The nanobody in this study covered a largely helical surface in the C-terminal half of small ribosomal subunit protein bS20 from Candidatus Uhrbacteria, where small and hydrophobic side chains lie among charged ones. The target sequence may represent just one domain of that protein.

Target: MPNLKNAKKALKQSVARASRNKIVEANIDSMRRQFRKLLEAGKHEDASKLVRDLGKTLDKAVTKNVLKLNTAARIKSRTAIRLAKSMVK

Starting nanobody: QVQLQESGGGLVQAGGSLRLSCAASGSTEIFDVMGWYRQAPGKLRELVAAIGSNGGTDYADSVKGRFTISRDNAKNTVYLQMNSLKAEDTAVYYCNAVNFKRRKASVYWGQGTQVTVSS

This is the structural model for those sequences.
């Protein structure tokens, strides 16, 4: 028979990791929504600061294995491209 | 002052390949994002490909599978390998570099290099 103590411990640890990951993902989603609002309002300097903060948050998420490297890089590229396009006349 | 210098453009037959290079000078900082845009006559400038300092990439749908962006952070240089070129790839290709490490974002553009694809 499988060891029920080991299975219960593994489940508890898996639930704890999922909860922490959801908090990190929610923060990233919130920052991305705020970035889009700042661009729509034409607040390019505030959007630039938010891109720096988002970049740091994404890097930490990769270090904590919440996001894969390519996913973080893709988000960085998309936000940078949107900001760069908003500055082009 | 930061300058971006493109090279590698030219005339090529359809199905052919070109490799674009863009070297940045006047800065020792690694740019957060480098990329390539293109503009065909009568059209808006469009993104072709972008790459972050950590190697993450993004491509326009029209070039996926045919173009590959890469960078050499030590040389402050970004590359675009363009394979299976089509007539619709004809455009001026512009290098772009973006830095967000300072209070204000810095966005730099090259002068552009012509790519012409003939049938």
């Amino acid at each position: 028979m499988p060891n029920l103590k080991n299975a219960k411990k593994a489940l508890k640890q898996s639930v704890a990791r999922a909860s922490r990951n959801k908090i990190v993902e929610a923060n990233i989603d919130s920052m991305r929504r705020q970035f889009r609002k700042l661009l729509e309002a034409g607040k390019h300097e505030d959007a630039s600061k938010l891109v720096r903060d988002l970049g740091k948050t994404l890097d930490k998420a990769v270090t904590k294995n919440v996001l894969k490297l390519n996913t973080a890089a893709r988000i960085k590229s998309r936000t940078a491209i949107r900001l760069a396009k908003s500055m082009v006349k | 002052q930061v300058q971006l210098q493109e090279s590698g453009g030219g005339l090529v037959q359809a199905g052919g390949s070109l490799r674009l290079s863009c070297a940045a000078s006047g800065s020792t900082e690694i740019f957060d994002v480098m990329g390539w845009y293109r503009q065909a006559p009568g059209k808006l400038r469009e993104l072709v490909a972008a790459i972050g300092s950590n190697g993450g990439t993004d491509y326009a749908d029209s070039v996926k599978g045919r173009f590959t962006i890469s960078r050499d952070n030590a040389k402050n240089t970004v590359y675009l390998q363009m394979n299976s070129l089509k007539a619709e790839d004809t455009a001026v290709y512009y290098c772009n570099a973006v830095n967000f490490k300072r209070r204000k974002a810095s966005v730099y553009w090259g002068q552009g290099t012509q790519v012409t694809v003939s049938s």

Nothing here was measured: the structures were predicted, and each outcome came from comparing modelled interfaces. Every variant was judged against its parent, the best design up to that point. Residues are numbered sequentially along each chain, not by an antibody scheme.

D58Y, in the nanobody's CDR2, ranked far lower than the starting design. Asp58 had formed a salt bridge with the target's Arg78, whereas the tyrosine variant could not be placed on the target with confidence. The bulky aromatic ring may have been hard to accommodate in place of a small polar side chain.

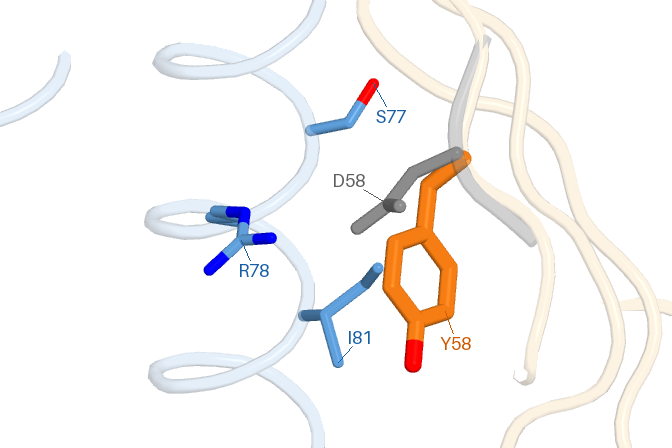
D58Y laid onto the parent's pose near target Ser77, Arg78 and Ile81, with the old side chain gray, the new one orange and target residues blue. Only one of the repeated predictions is pictured each time, with dashes for its possible hydrogen bonds; some don't hold up in repeat predictions, and the text doesn't count them.

With F100Y in CDR3, the design ranked lower. Phe100 had rested against the target's Val51, Ala80 and Leu83, and the variant had no reliable pose. Tyrosine adds only a hydroxyl, but burying that group is costly without a hydrogen-bonding partner, so this hydrophobic patch probably suited it poorly.

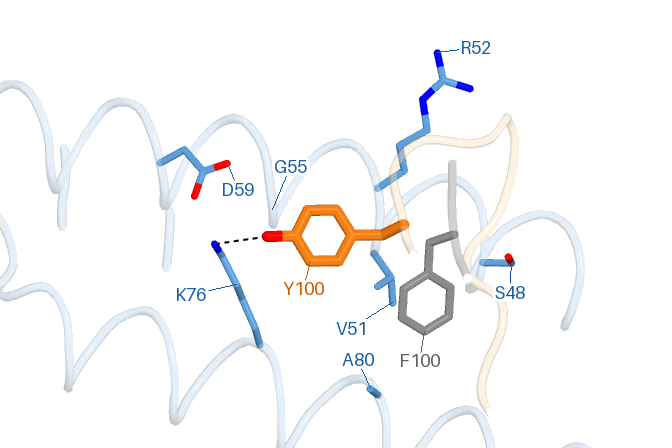
F100Y with surrounding target residues, including Val51, Arg52, Lys76 and Ala80.

The CDR3 substitution V98P ranked level with the parent. Proline packed on the target's Ala84, which valine had only grazed. Elsewhere, the binder's Tyr37 reached target Val88 and its Asp58 paired with target Lys85. These added contacts brought no predicted advantage, and Val98 stayed.

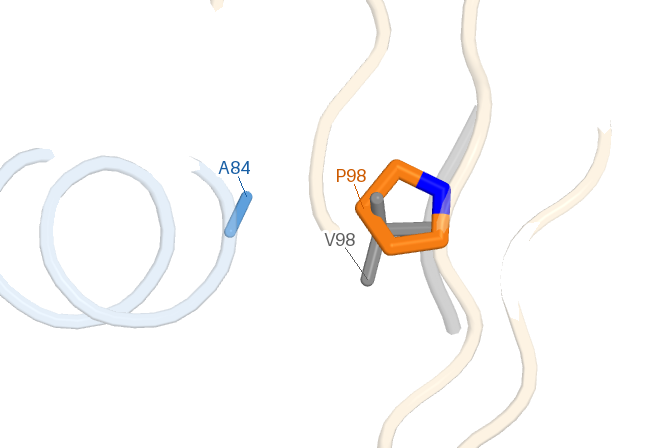
V98P beside target Ala84, with the parent laid onto the variant's pose.

A variant combining F100S and R103L ranked lower, and its placement was uncertain. In the parent, Phe100 covered the hydrophobic patch and Arg103 made a backbone hydrogen bond with the target's Arg52. Serine is probably too small and polar to cover that patch, although the effects of the two substitutions could not be separated.

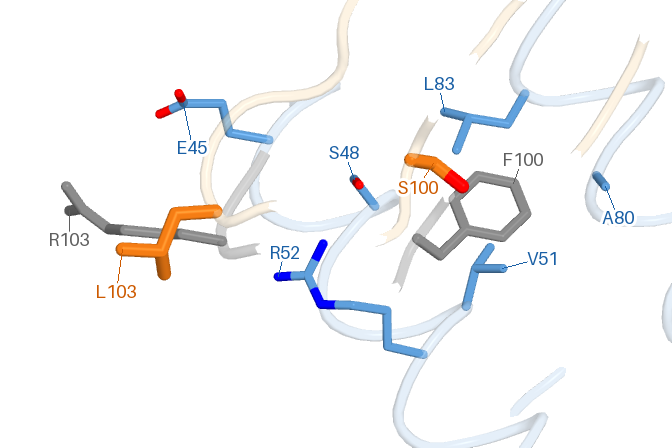
F100S and R103L with target Glu45, Ser48, Val51, Arg52, Ala80 and Leu83.

D58P ranked far below the parent. The model gave no trustworthy complex to compare with the original, in which Asp58 paired with target Arg78. Proline removes the polar side chain, restricts the backbone and lacks an amide hydrogen, so it may have disturbed this stretch of CDR2.

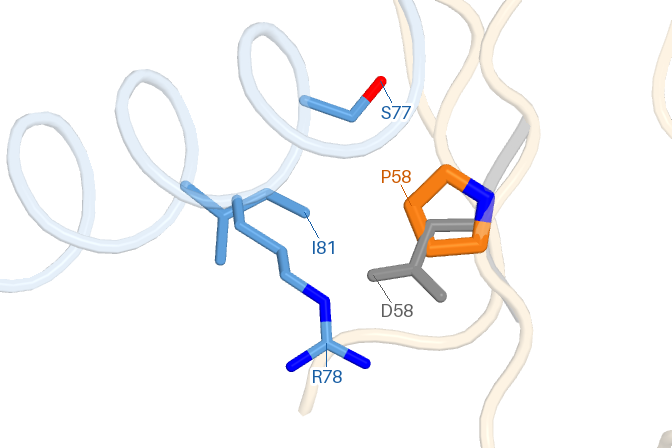
D58P laid onto the parent's pose near target Ser77, Arg78 and Ile81.

N54R, also in CDR2, ranked lower. Asn54 had sat just within reach of the target's Leu69 and Lys76, while the arginine variant lacked a dependable pose. A long, positively charged side chain next to a lysine was plausibly a poor match.

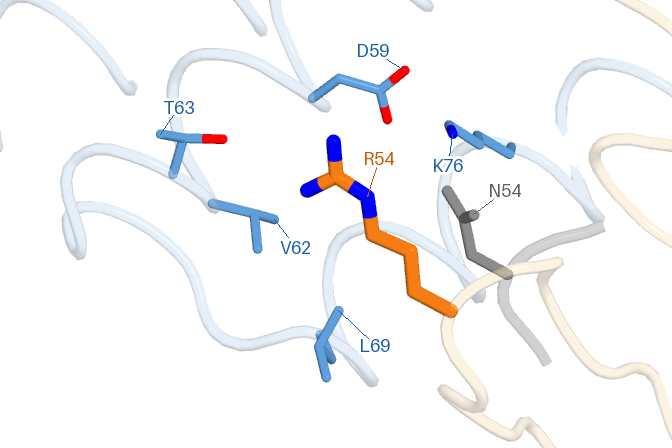
N54R with nearby target residues, including Asp59, Leu69 and Lys76.

The CDR3 substitution V107Q ranked far higher and became the parent. Valine had brushed the target's Met87, and glutamine only brushed Met87 and Val88. Elsewhere, the binder's Val33 gained packing on target Ala84, Tyr37 packed on target Val88, and Asp58 formed a salt bridge with target Lys85. The latter two contacts had also appeared with V98P, to no benefit, so the contacts did not readily explain so large a gain.

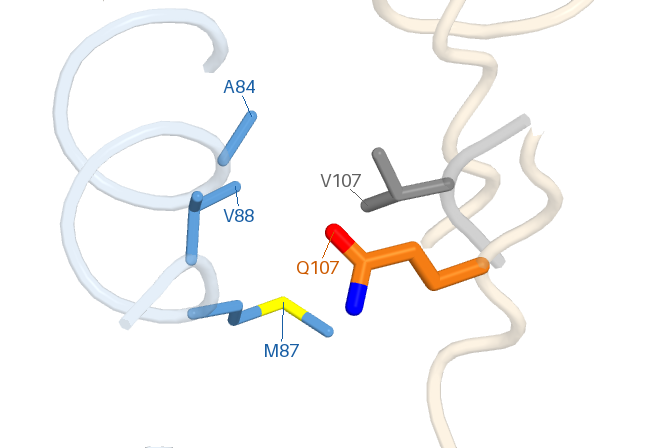
V107Q with target Ala84, Met87 and Val88.

Adding A105P gave a design that ranked higher again, and it was carried forward. Ala105 had packed on the target's Met87, and proline kept that contact while extending to Glu45 and Ser48. The binder's Phe100 also gained target Ser48, although its Asn54 lost packing on target Ala73. The proline ring likely helped by covering more surface, and perhaps by stiffening CDR3.

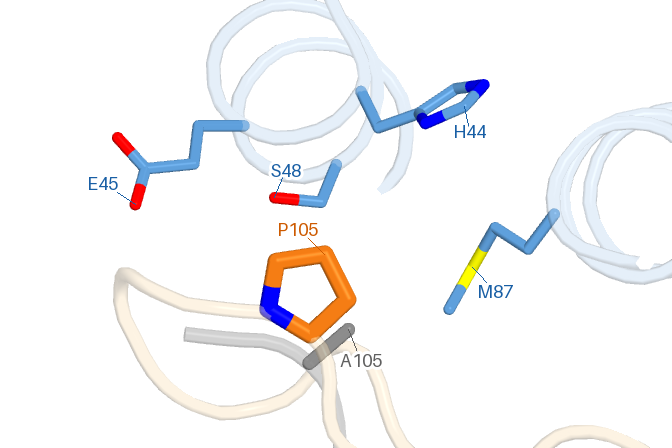
A105P with target His44, Glu45, Ser48 and Met87.

Together, G52S and N54L in CDR2 ranked higher, making this variant the parent. Gly52 had scarcely reached the target's Ile81, whereas serine packed on Ile81 and Ser77 and hydrogen-bonded to the latter. The binder's Gly56 meanwhile lost its backbone hydrogen bond with that same Ser77. At position 54, leucine replaced asparagine's glancing contacts with packing on target Ala73 and Lys76, whose long aliphatic stem can support a hydrophobic neighbour. Either substitution, or both, could have supplied the gain.

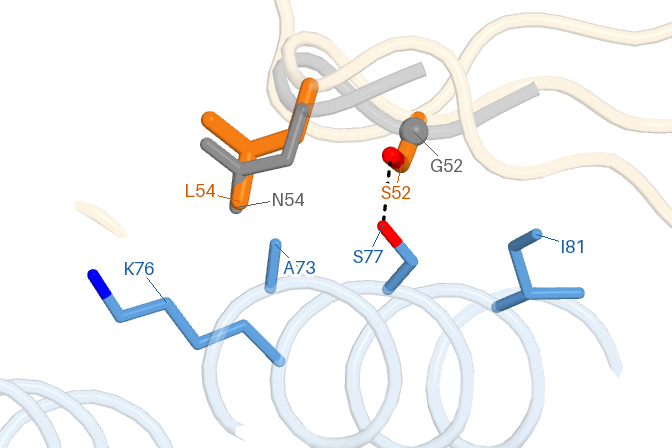
G52S and N54L with target Ala73, Lys76, Ser77 and Ile81.

D58N left the ranking essentially unchanged and was not adopted. In this parent, Asp58 packed on the target's Ile81 and formed a salt bridge with Lys85. Asparagine retained the packing and reached the lysine through a hydrogen bond instead, suggesting that the negative charge was dispensable here.

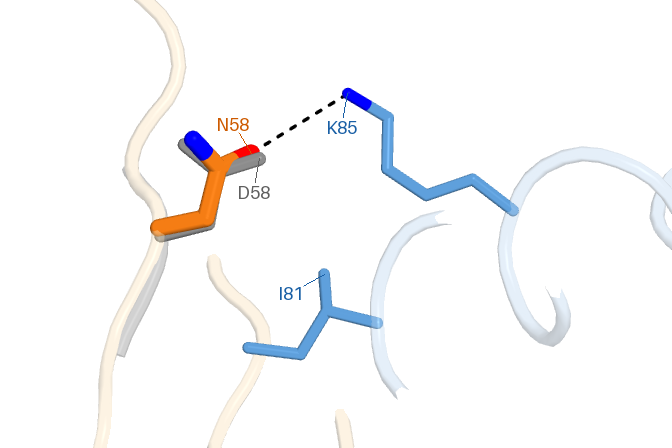
D58N with target Ile81 and Lys85.

S106D in CDR3 ranked about the same as the parent, which was retained. Serine had only skimmed the target's Met87, and aspartate made no consistent contact. The binder's Arg103 lost its packing and salt bridge with target Glu45, while its Lys104 took up packing there. That salt bridge therefore seemed to matter little.

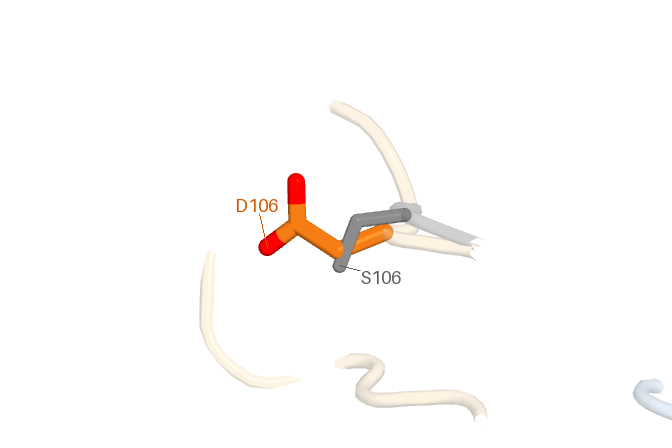
S106D, with no target residue close enough to be drawn.

With D58Q, the design ranked neither higher nor lower, so aspartate stayed. Glutamine still packed on the target's Ile81 but did not replace the salt bridge to Lys85, and the binder's Arg103 stopped packing on target Glu45. Even a direct link to the lysine appeared optional in this parent.

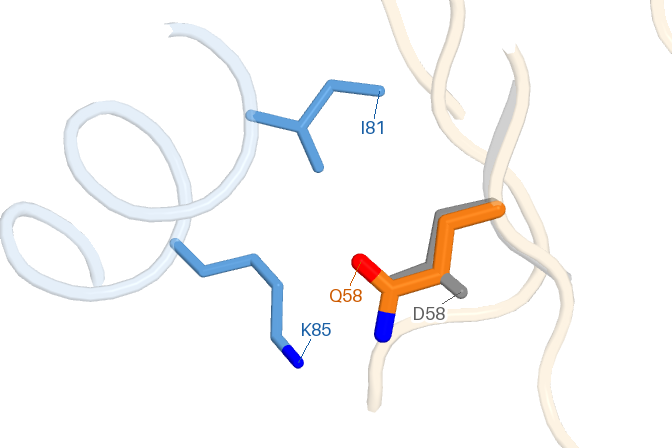
D58Q with target Ile81 and Lys85.

L54I ranked alongside the parent without displacing it. Isoleucine packed on the target's Ala73 and Lys76 just as leucine had. The two are equal in size and both hydrophobic, and this site was apparently indifferent to where the side chain branched.

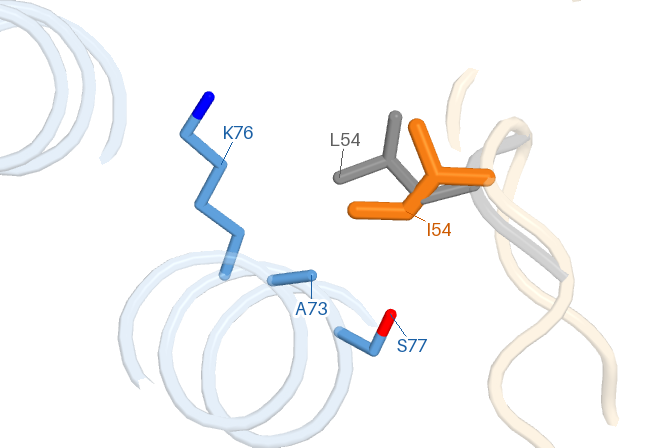
L54I with target Ala73, Lys76 and Ser77.

S106W made no appreciable difference to the ranking and was set aside. Despite its size, tryptophan met the target's Met87 as lightly as serine had. Taken with the aspartate result, this suggested that position 106 lay at the rim of the interface, where extra bulk found little to grip.

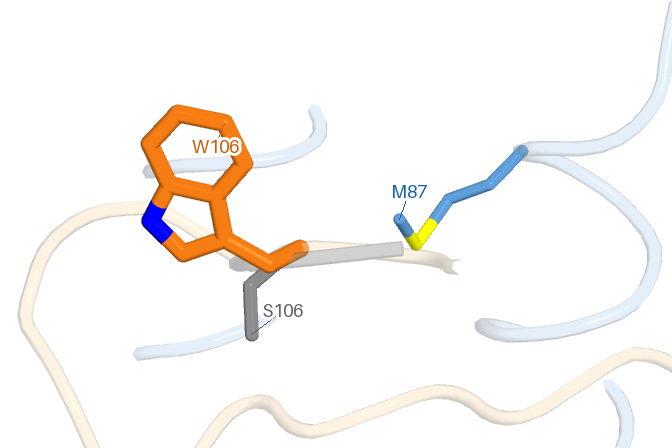
S106W beside target Met87.

The pair F100I and R103D ranked on a par with the parent and was not kept. Phe100 had packed on the target's Ser48, Ala80, Leu83 and Ala84. Isoleucine packed on Val51, Ala80 and Leu83, kept the backbone hydrogen bond with target Arg52 and added one with Ser48. At position 103, the charge reversal exchanged a salt bridge with target Glu45 for one with target Arg52. Both positions seemed to find equivalent arrangements, though a gain at one could have masked a loss at the other.

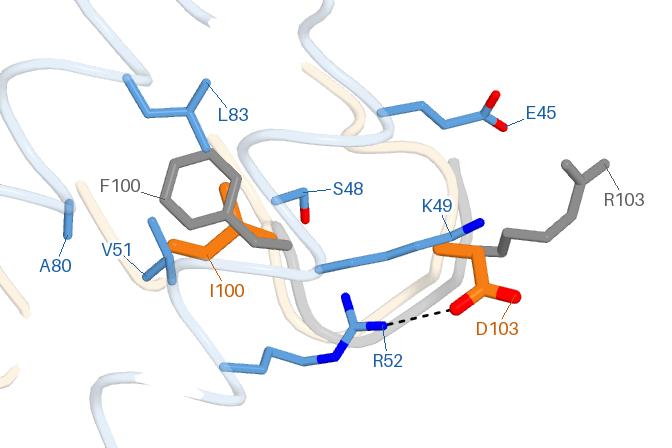
F100I and R103D with target residues including Glu45, Ser48, Val51, Arg52, Ala80 and Leu83.

Combining S52K in CDR2 with K104T in CDR3 produced a variant that ranked far lower and had no convincing pose. The binder's Ser52 had fitted against target Ser77 and Ile81, while its Lys104 had little contact with target Glu45. Forcing a long cationic side chain into the serine's place, near several basic target residues, was the likelier cause, but neither substitution was tested alone.

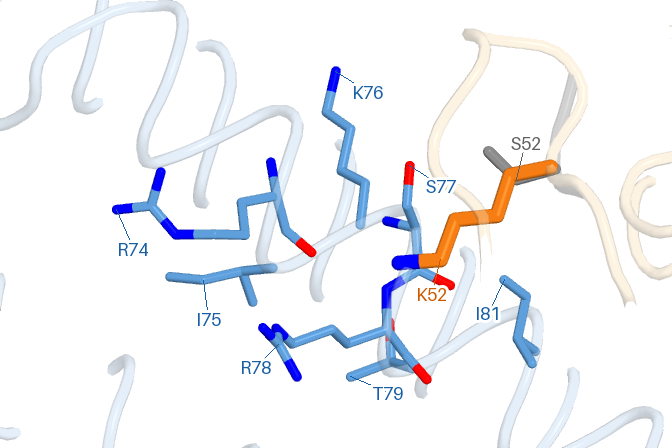
S52K laid onto the parent's pose, with target residues including Arg74, Lys76, Ser77, Arg78 and Ile81.

D58E ranked much like the parent and did not replace it. Glutamate preserved aspartate's packing on the target's Ile81 and its salt bridge with Lys85, and also packed against that lysine. The extra methylene was accommodated without any predicted benefit.

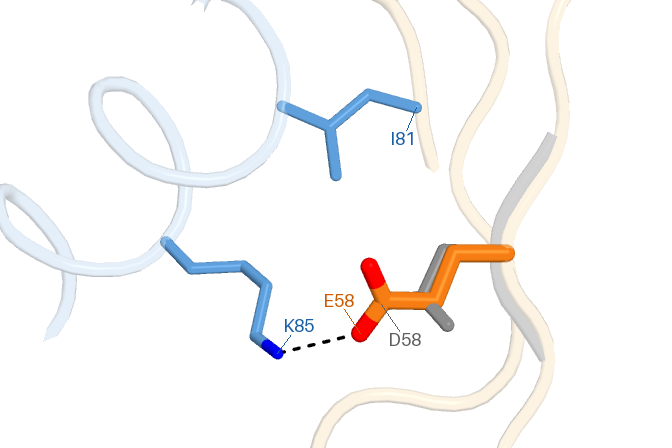
D58E with target Ile81 and Lys85.

The best design overall carried G52S, N54L, A105P and V107Q. It ranked far higher than the starting nanobody, and its interface was predicted with confidence.

Final nanobody: QVQLQESGGGLVQAGGSLRLSCAASGSTEIFDVMGWYRQAPGKLRELVAAISSLGGTDYADSVKGRFTISRDNAKNTVYLQMNSLKAEDTAVYYCNAVNFKRRKPSQYWGQGTQVTVSS

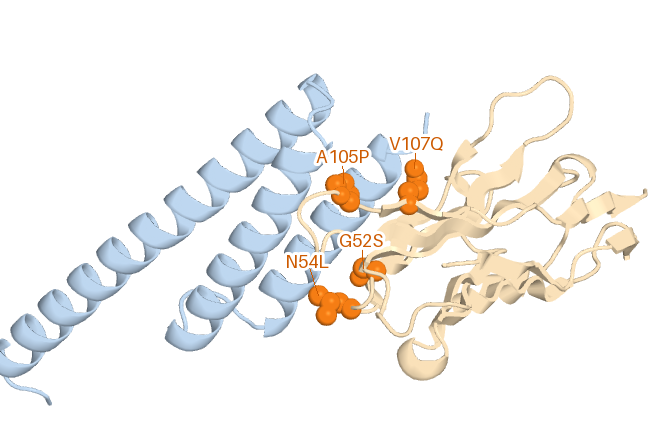
The final complex, with the target pale blue, the binder pale orange and the side chains that differ from the start shown as orange spheres.

For this target, the predictions favor a hydrophobic core supported by well-placed polar groups. Binder position 100 needed a nonpolar side chain over target Ala80 and Leu83, with phenylalanine retained and isoleucine tolerated alongside R103D. The binder's Val33, Ala50 and Val98 extended that cover across target Ile81, Ala84 and Met87, while framework Tyr37 and Trp109 packed on target Val88. In CDR3, the models favored proline at 105, against target Glu45, Ser48 and Met87, and glutamine at 107, which in the final complex packed on Met87 and hydrogen-bonded to its backbone. In CDR2, they favored a small hydrogen-bonding serine at 52, facing target Ser77, combined with leucine or isoleucine at 54, against target Ala73 and Lys76.

Binder position 58 accepted acidic or amide side chains in the improved parent, and position 106 offered little to gain. The predictions argue against tyrosine or proline at 58, tyrosine at 100 and arginine at 54, all tested in the starting design. Serine at 100 and lysine at 52 also look best avoided, though each was tried only with a second substitution.